The binder covers a patch of the bacterial universal stress protein Usp that centres on the target's last strand and extends over neighbouring helices and loops. This surface mixes hydrophobic side chains with several arginines.

Target sequence: MKILLPVNHSEISSRIIEGLAERIHWLPPGTVTLLHVVDMDRLAYRMIPDFQLEMVSAQAAEAGSVLLEKQAALLREAGFTVELRMETGAPREVIPRIANDENFALLVLGRRSSGEVRDVLFGSVTNHALHRVRCPVLLF

Starting minibinder, 68 residues: GLTLQDITELAVILSKLAFPESEKRFLIIFSPEGIIAYIYMDRINLIDKDGKKFEYKIKEEKLKEVPN

Computed backbone of the complex, before any changes:
């Protein structure tokens, strides 16, 4: 099974990784692609001068690489086969595109914890994915 | 596309591989065909594209339609 798992610096992202790692250690897991998208809209939104933008983008890419390696180590210790991917762009556009173009079988996204089904809230990435991806979406 | 049975089988696999730590949490699958699956520790509740509701009790390994 080919699984796409976008990650960022949020607690929600870390919770997904930890949850998967704790529950799979005794079963053969599938292949997971960890995807980090350096969000160019958020960088541009901070009004960074052009002469600093290359350096800030490189720092963001380095932080993303550190994140990917840390999360990959947790999943690999649990027995997952993990591939790493980094992209730049708008996450709400990049994530569904990669899921479709590379024929992923499952897209995993996070949600805020809730005790009730009707209390599930969808972010921009989730709303975009539900309208565009050709594979099932798991909300973790 | 993926059928109700296909989504049920995927949900069963995912219930064994990845389950949230909180006892009150559940997992959700949305399929492109419009099927929604809610994954609990002991059961999977499904809604098809027409709004029909189903329940799969994991210990019984049987899918059945349930009342609205």
């Amino acid at each position: 099974m080919k699984i796409l798992l976008p990650v960022n610096h949020s607690e929600i992202s870390s919770r997904i990784i930890e949850g998967l790692a704790e529950r799979i250690h005794w079963l053969p897991p599938g292949t997971v692609t960890l995807l980090h998208v350096v969000d160019m809209d958020r960088l541009a939104y901070r009004m960074i001068p052009d002469f600093q933008l290359e350096m800030v983008s490189a720092q963001a890419a380095e932080a993303g690489s550190v994140l990917l390696e840390k999360q990959a180590a947790l999943l690999r210790e649990a027995g997952f086969t993990v591939e790493l991917r980094m992209e730049t762009g708008a996450p709400r556009e990049v994530i569904p595109r990669i899921a479709n173009d590379e024929n992923f079988a499952l897209l995993v996204l996070g949600r805020r914890s809730s005790g009730e089904v009707r209390d599930v809230l969808f972010g921009s990435v989730t709303n975009h994915a539900l309208h565009r991806v050709r594979c099932p979406v798991l909300l973790f | 596309g993926l059928t109700l049975q296909d989504i049920t089988e995927l949900a069963v696999i995912l219930s064994k591989l990845a389950f949230p730590e909180s006892e009150k949490r559940f997992l959700i699958i949305f399929s492109p065909e419009g099927i929604i699956a809610y994954i609990y520790m002991d059961r999977i509740n499904l809604i098809d594209k027409d709004g029909k509701k189903f329940e799969y009790k994991i210990k019984e390994e049987k899918l059945k339609e349930v009342p609205n």

All structures and effects on binding here are a prediction model's guesses, presumably reasonable but not measured. Replacements are always in the binder, and each design is built on and compared with the running best, initially the starting sequence.

## Design 1

What does Lys24Gln, in the binder's second helix, do?

Result: Predicted affinity decreases. Glutamine stays polar but gives up the positive charge. Neither version has a reliable placement on the target, so contacts cannot explain the loss.

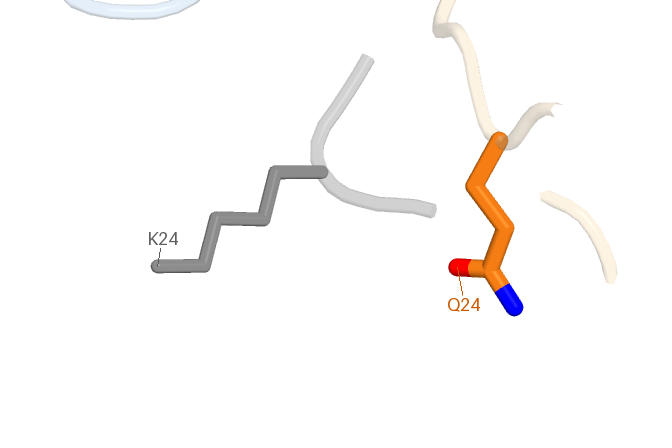
Lys24Gln, with the old side chain gray and the new one orange; target residues, blue in other close-ups, are too distant to appear. These views use one predicted model apiece and draw its polar contacts as dashes; the text counts only contacts that most of the models share.

## Design 2

How does Leu14Tyr + Ile28Leu, in the first helix and first strand, fare?

Result: The pair is predicted to be harmful. One replacement adds a bulky ring and the other moves a side-chain branch away from the backbone. The binding geometry remains uncertain, and neither can be blamed alone.

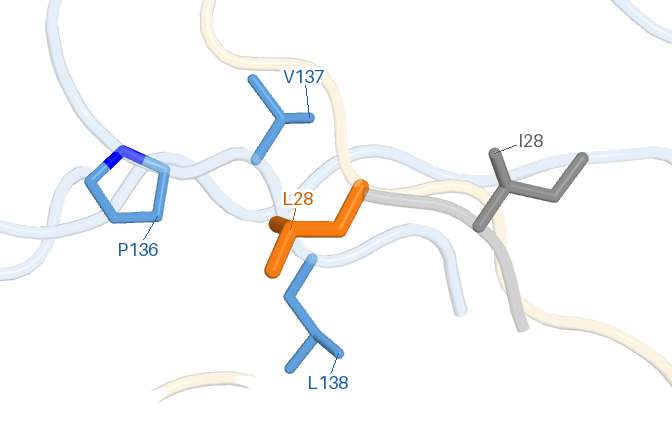
Ile28Leu beside target Pro136, Val137 and Leu138.

## Design 3

What follows from Ala18Gln, in the loop after the first helix?

Result: This is a poorer predicted binder. The loop may accommodate a methyl group more easily than a long polar side chain, but there is no dependable model of the complex to check that against.

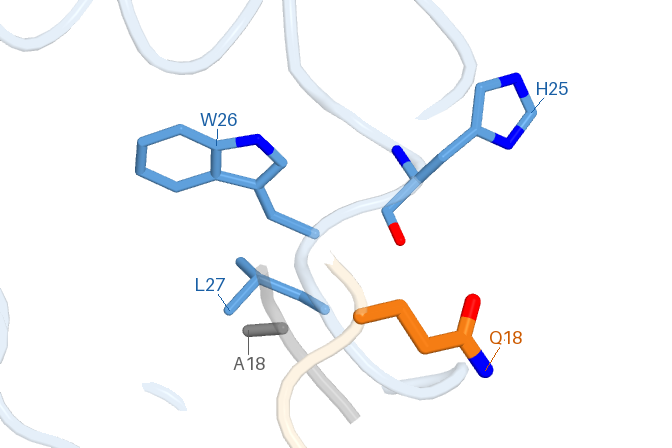
Ala18Gln with target His25, Trp26 and Leu27.

## Design 4

Does Pro32Met, just past the first strand, help or hurt?

Result: It is predicted to be harmful. Proline restrains the backbone in a way methionine cannot, which may matter here, although the binder's position is still unresolved.

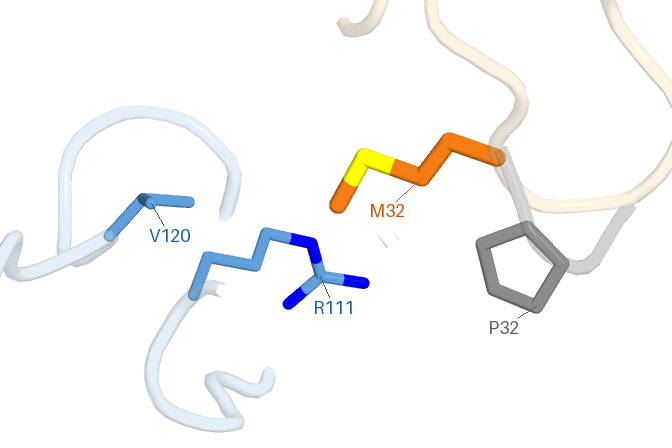
Pro32Met near target Arg111 and Val120.

## Design 5

What is the effect of Phe30Glu, within the first strand?

Result: Predicted affinity falls. A hydrophobic ring becomes a carboxylate, which is costly to bury. That is a plausible cause, though neither version yields trustworthy contacts.

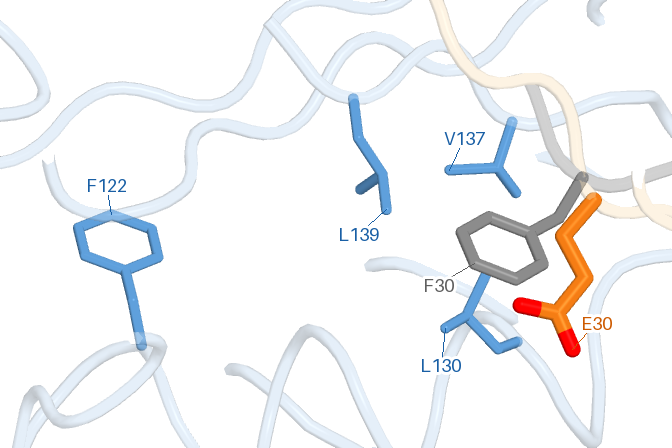
Phe30Glu among target Phe122, Leu130, Val137 and Leu139.

## Design 6

What about Leu2Tyr, in the loop at the binder's amino terminus?

Result: The replacement is predicted to be helpful, and this design becomes the running best. The binder now takes a well-defined position, with its Tyr2 against target Pro136. Aromatic rings often stack well on proline, so this contact may help anchor the binder.

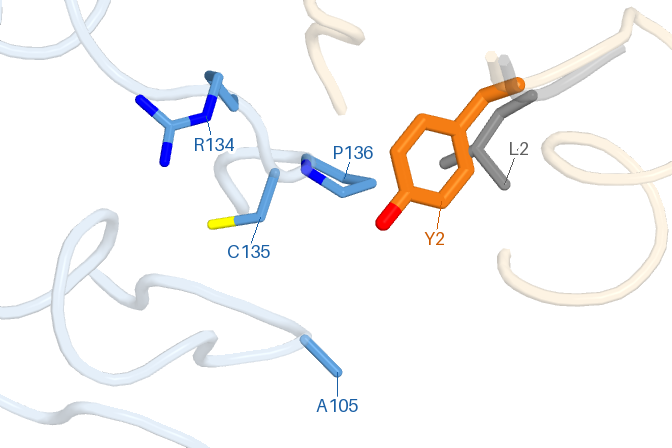
Leu2Tyr with target Ala105, Arg134, Cys135 and Pro136.

## Design 7

With Tyr2 carried forward, how does the first strand respond to Leu27Val?

Result: Predicted affinity decreases sharply. Binder Leu27 rests against target Leu138 and Phe140, whereas the valine version has no reliable placement. Valine is also hydrophobic, but it is shorter and branches next to the backbone, so it probably fits this surface less well.

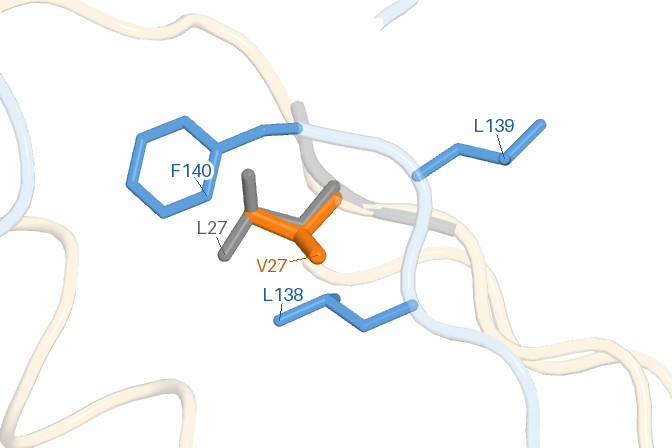
Leu27Val overlaid on the earlier complex, by target Leu138, Leu139 and Phe140.

## Design 8

What happens with Ala18Pro + Leu27Ile, in a loop and the first strand?

Result: This is a much poorer predicted binder. In the running best, the backbone of binder Ala18 hydrogen-bonds to target Arg23, and binder Leu27 meets target Leu138 and Phe140. Afterwards the arrangement is uncertain. Proline may distort the loop, and isoleucine branches early as valine does, but their effects cannot be separated.

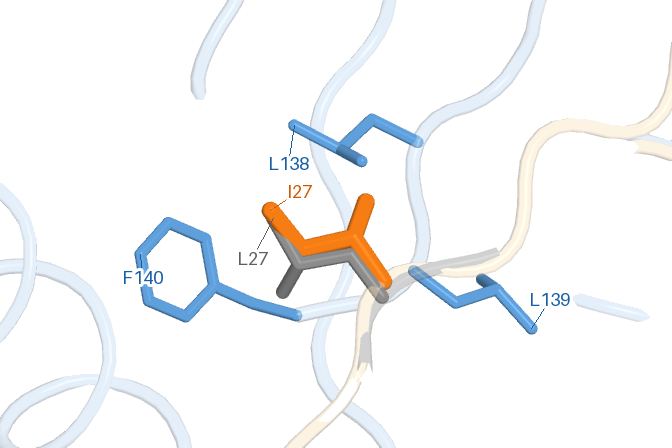
Leu27Ile overlaid on the earlier complex, with target Leu138, Leu139 and Phe140.

## Design 9

Does Leu14Ile, an exchange of isomers in the first helix, matter?

Result: It is predicted to be harmful. Binder Leu14 nestles against target Leu106 and Leu138, and with isoleucine the complex is no longer well defined. Since the two side chains share size and hydrophobic character, shape or leucine's greater preference for helices is the likely reason.

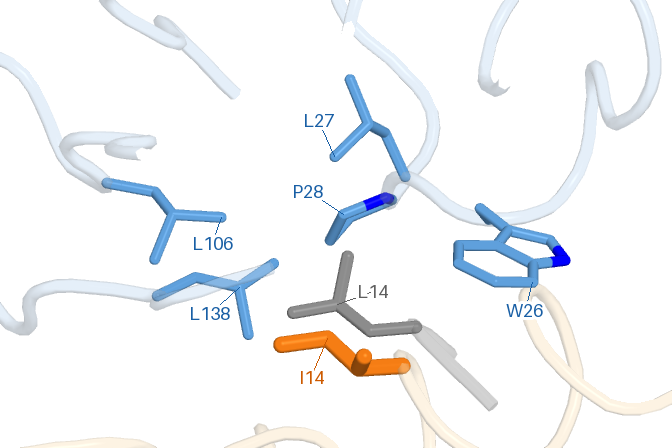
Leu14Ile amid target Trp26, Pro28, Leu106 and Leu138.

## Design 10

How does the loop after the first strand take Pro32Leu?

Result: Predicted affinity drops steeply. Binder Pro32 lies against target Arg134 and Cys135, while the leucine version finds no clear position. Methionine and leucine both fare worse here, suggesting that proline's compact, rigid ring matters more than hydrophobic bulk.

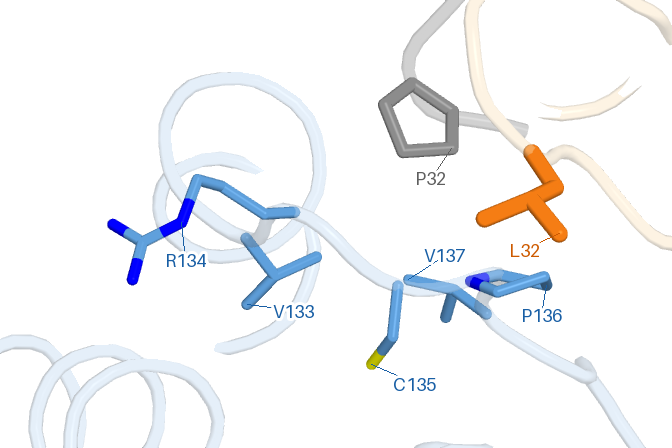
Pro32Leu overlaid on the earlier complex, along target Val133 to Val137.

## Design 11

What comes of Ile13Lys + Ile28Gly, in the first helix and first strand?

Result: Together they are predicted to be very harmful. Beforehand, binder Ile13 only grazes target Leu27, and binder Ile28 shares a backbone hydrogen bond with target Leu139. The new contacts cannot be read reliably. Glycine can form the same bond, but its flexibility may loosen the strand, and the added lysine charge could also contribute.

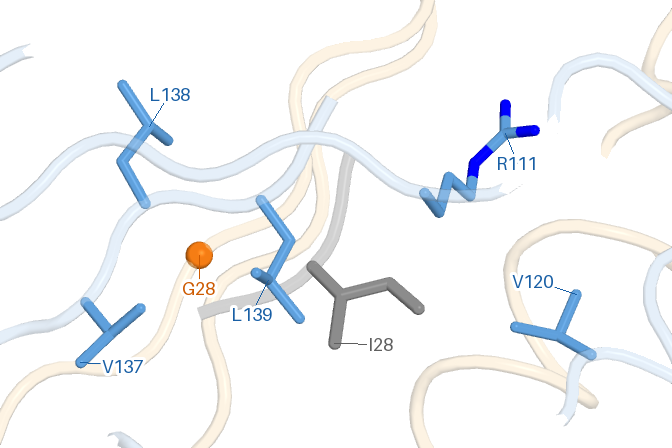
Ile28Gly with target Arg111, Val120 and Val137 to Leu139.

## Design 12

Where does Pro20Glu + Ile28Leu, in the second helix and first strand, lead?

Result: The design is a poorer predicted binder. Binder Pro20 sits against target Arg23 and binder Ile28 pairs with target Leu139, but the replacements leave the docking uncertain. Ile28Leu also appears in design 2, so the strand may prefer isoleucine, though the replacement is not tested alone in either.

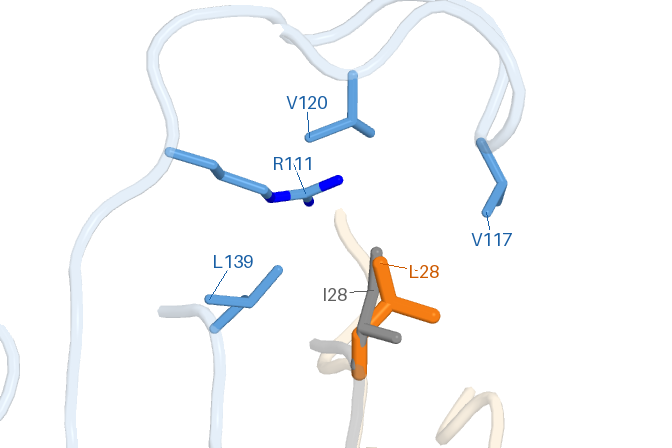
Ile28Leu near target Arg111, Val117, Val120 and Leu139.

## Design 13

How does Phe19Gly + Ile29Leu, between the first two helices and in the first strand, compare?

Result: Predicted affinity increases greatly, and both replacements are carried forward. Binder Phe19 only brushes target Arg23, and glycine makes no steady contact. Binder Ile29 skims target Pro136, Val137 and Leu138, whereas leucine settles against Leu138. Elsewhere, binder Leu17 gains contact with target Phe140.

Leucine may fit the target strand better, while glycine may let the loop bring Leu17 into place. The credit belongs to the pair.

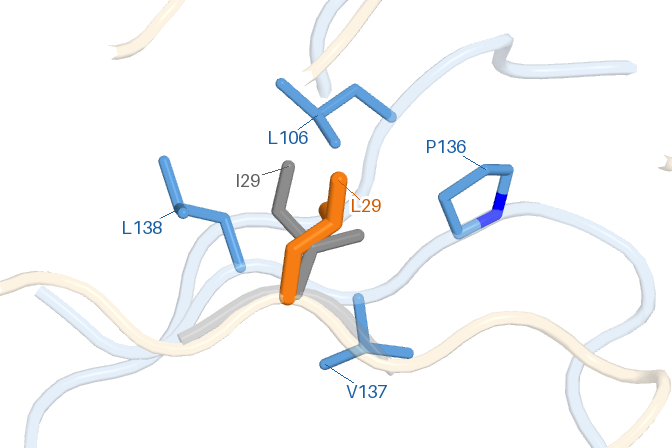
Ile29Leu beside target Leu106, Pro136, Val137 and Leu138.

## Design 14

What does Phe26Pro do at the start of the first strand?

Result: It gives a better predicted binder and the new running best. Binder Phe26 leans on target Arg111 and Val120. Proline gives up that packing but keeps the backbone hydrogen bond to Arg111.

Other contacts shift too. Binder Glu21 gains a salt bridge with target Arg23. Binder Arg25 leaves the like charge of Arg23 and hydrogen-bonds to the backbone of target Arg111, although this brings it near that arginine's charge. Binder Leu27 and Ile28 lose their packing against target Leu138 and Val120, respectively. Proline may fix the strand's entrance in a shape whose polar gains outweigh these losses.

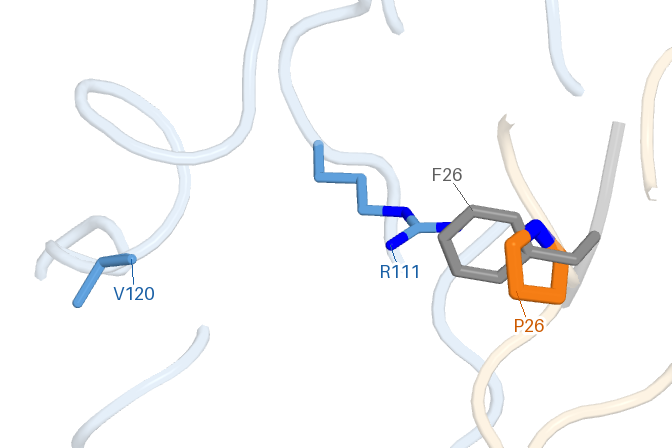
Phe26Pro with target Arg111 and Val120.

## Design 15

What is the outcome of Arg25Gly + Leu29Ala, just before and within the first strand?

Result: The pair is predicted to be harmful. Despite the nearby positive charges of target Arg15 and Arg111, binder Arg25 lies along Arg111 and hydrogen-bonds to the target backbone at Arg111, Arg112 and Phe140. Glycine hardly reaches Arg111. Binder Ala29 only grazes target Val137 and Leu138, where leucine fits against Leu138.

The binder also loses its Glu21 salt bridge and the packing of its Ile28 against target Arg111. Any relief from charge repulsion apparently fails to repay the combined losses.

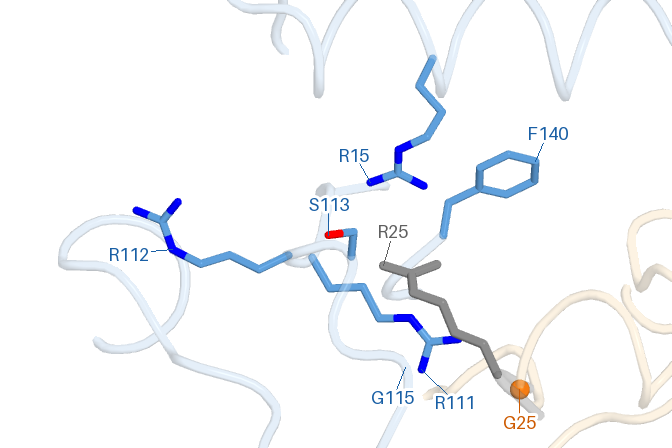
Arg25Gly among target Arg15, Arg111, Arg112, Ser113 and Phe140.

## Design 16

How does Gly19Glu + Phe30Tyr, in a loop and the first strand, turn out?

Result: It is predicted to be harmless but brings no clear gain, so the running best stands. Binder residue 19 brushes target Arg23 either way. Binder Tyr30, like phenylalanine, contacts target Phe122, Leu130 and Leu139 and pairs its backbone with Val137, suggesting room for the added hydroxyl. Binder Leu17 gains contact with target Leu27 while binder Glu21 loses its salt bridge, changes that may offset each other.

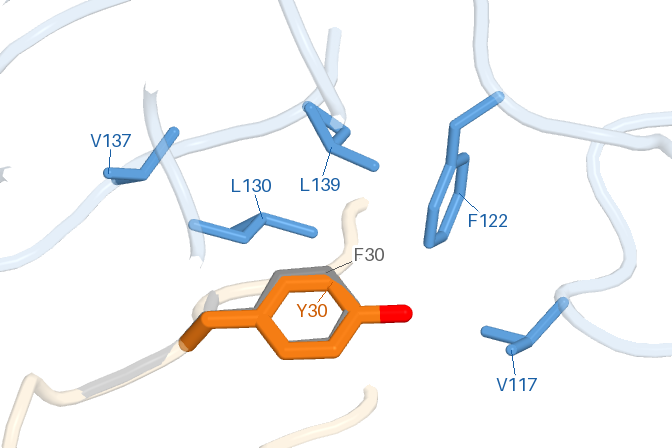
Phe30Tyr with target Val117, Phe122, Leu130, Val137 and Leu139.

## Design 17

What follows from Tyr2Gln + Leu27Arg, near the amino terminus and in the first strand?

Result: Predicted affinity decreases greatly. Yet binder residue 2 still meets target Pro136, and binder residue 27 still meets target Phe140, so the contacts alone do not explain the drop. Polar glutamine and charged arginine are probably poorer partners for these nonpolar rings, though the share of each is unknown.

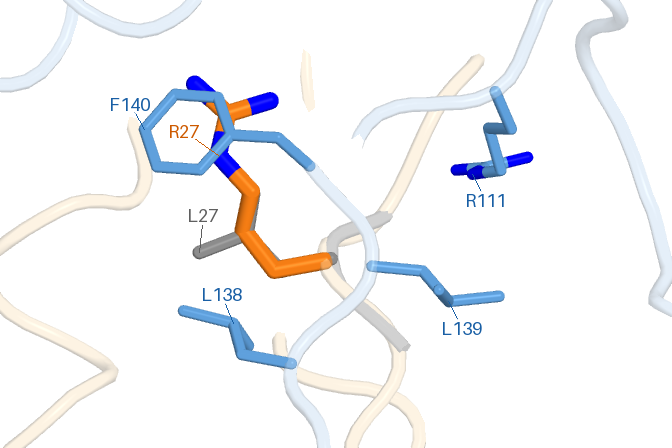
Leu27Arg beside target Arg111, Leu138, Leu139 and Phe140.

## What the target wants

The best predicted binder overall is design 14, far ahead of the start and carrying Leu2Tyr + Phe19Gly + Phe26Pro + Ile29Leu.

Its sequence: GYTLQDITELAVILSKLAGPESEKRPLILFSPEGIIAYIYMDRINLIDKDGKKFEYKIKEEKLKEVPN

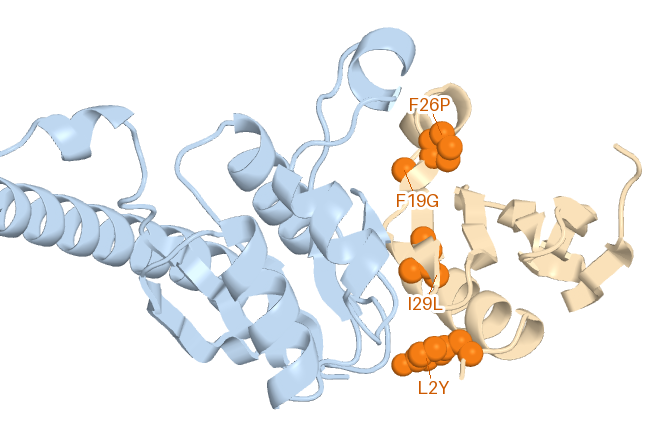
The whole final complex, with the target pale blue, the binder pale orange and side chains that differ from the start as orange spheres.

The predictions favor a binder strand paired with the target's last strand, through backbone hydrogen bonds from binder Ile28 and Phe30 to target Leu139 and Val137. Hydrophobic side chains surround that pairing: binder Leu27 on target Phe140, binder Leu29 on target Leu138, and an aromatic ring at binder position 30 against target Phe122, Leu130 and Leu139. The binder's first helix extends the patch, with Leu14 meeting target Trp26, Leu106 and Leu138, and Leu17 meeting target Leu20 and Phe140.

At the edges, the predictions favor binder Tyr2 on target Pro136 and prolines at binder positions 26 and 32, flanking the strand. Binder Arg25 supplies hydrogen bonds to the target backbone. The salt bridge from binder Glu21 appears replaceable, and position 19 seems to need no bulky ring.

They disfavor shortening binder Leu27, moving the side-chain branch toward the backbone at positions 14 or 27, and trading Pro32 for a flexible hydrophobic residue. Charge at 27 or 30 and very small residues at 25, 28 or 29 also look best avoided, although, apart from position 30, that evidence comes from paired replacements.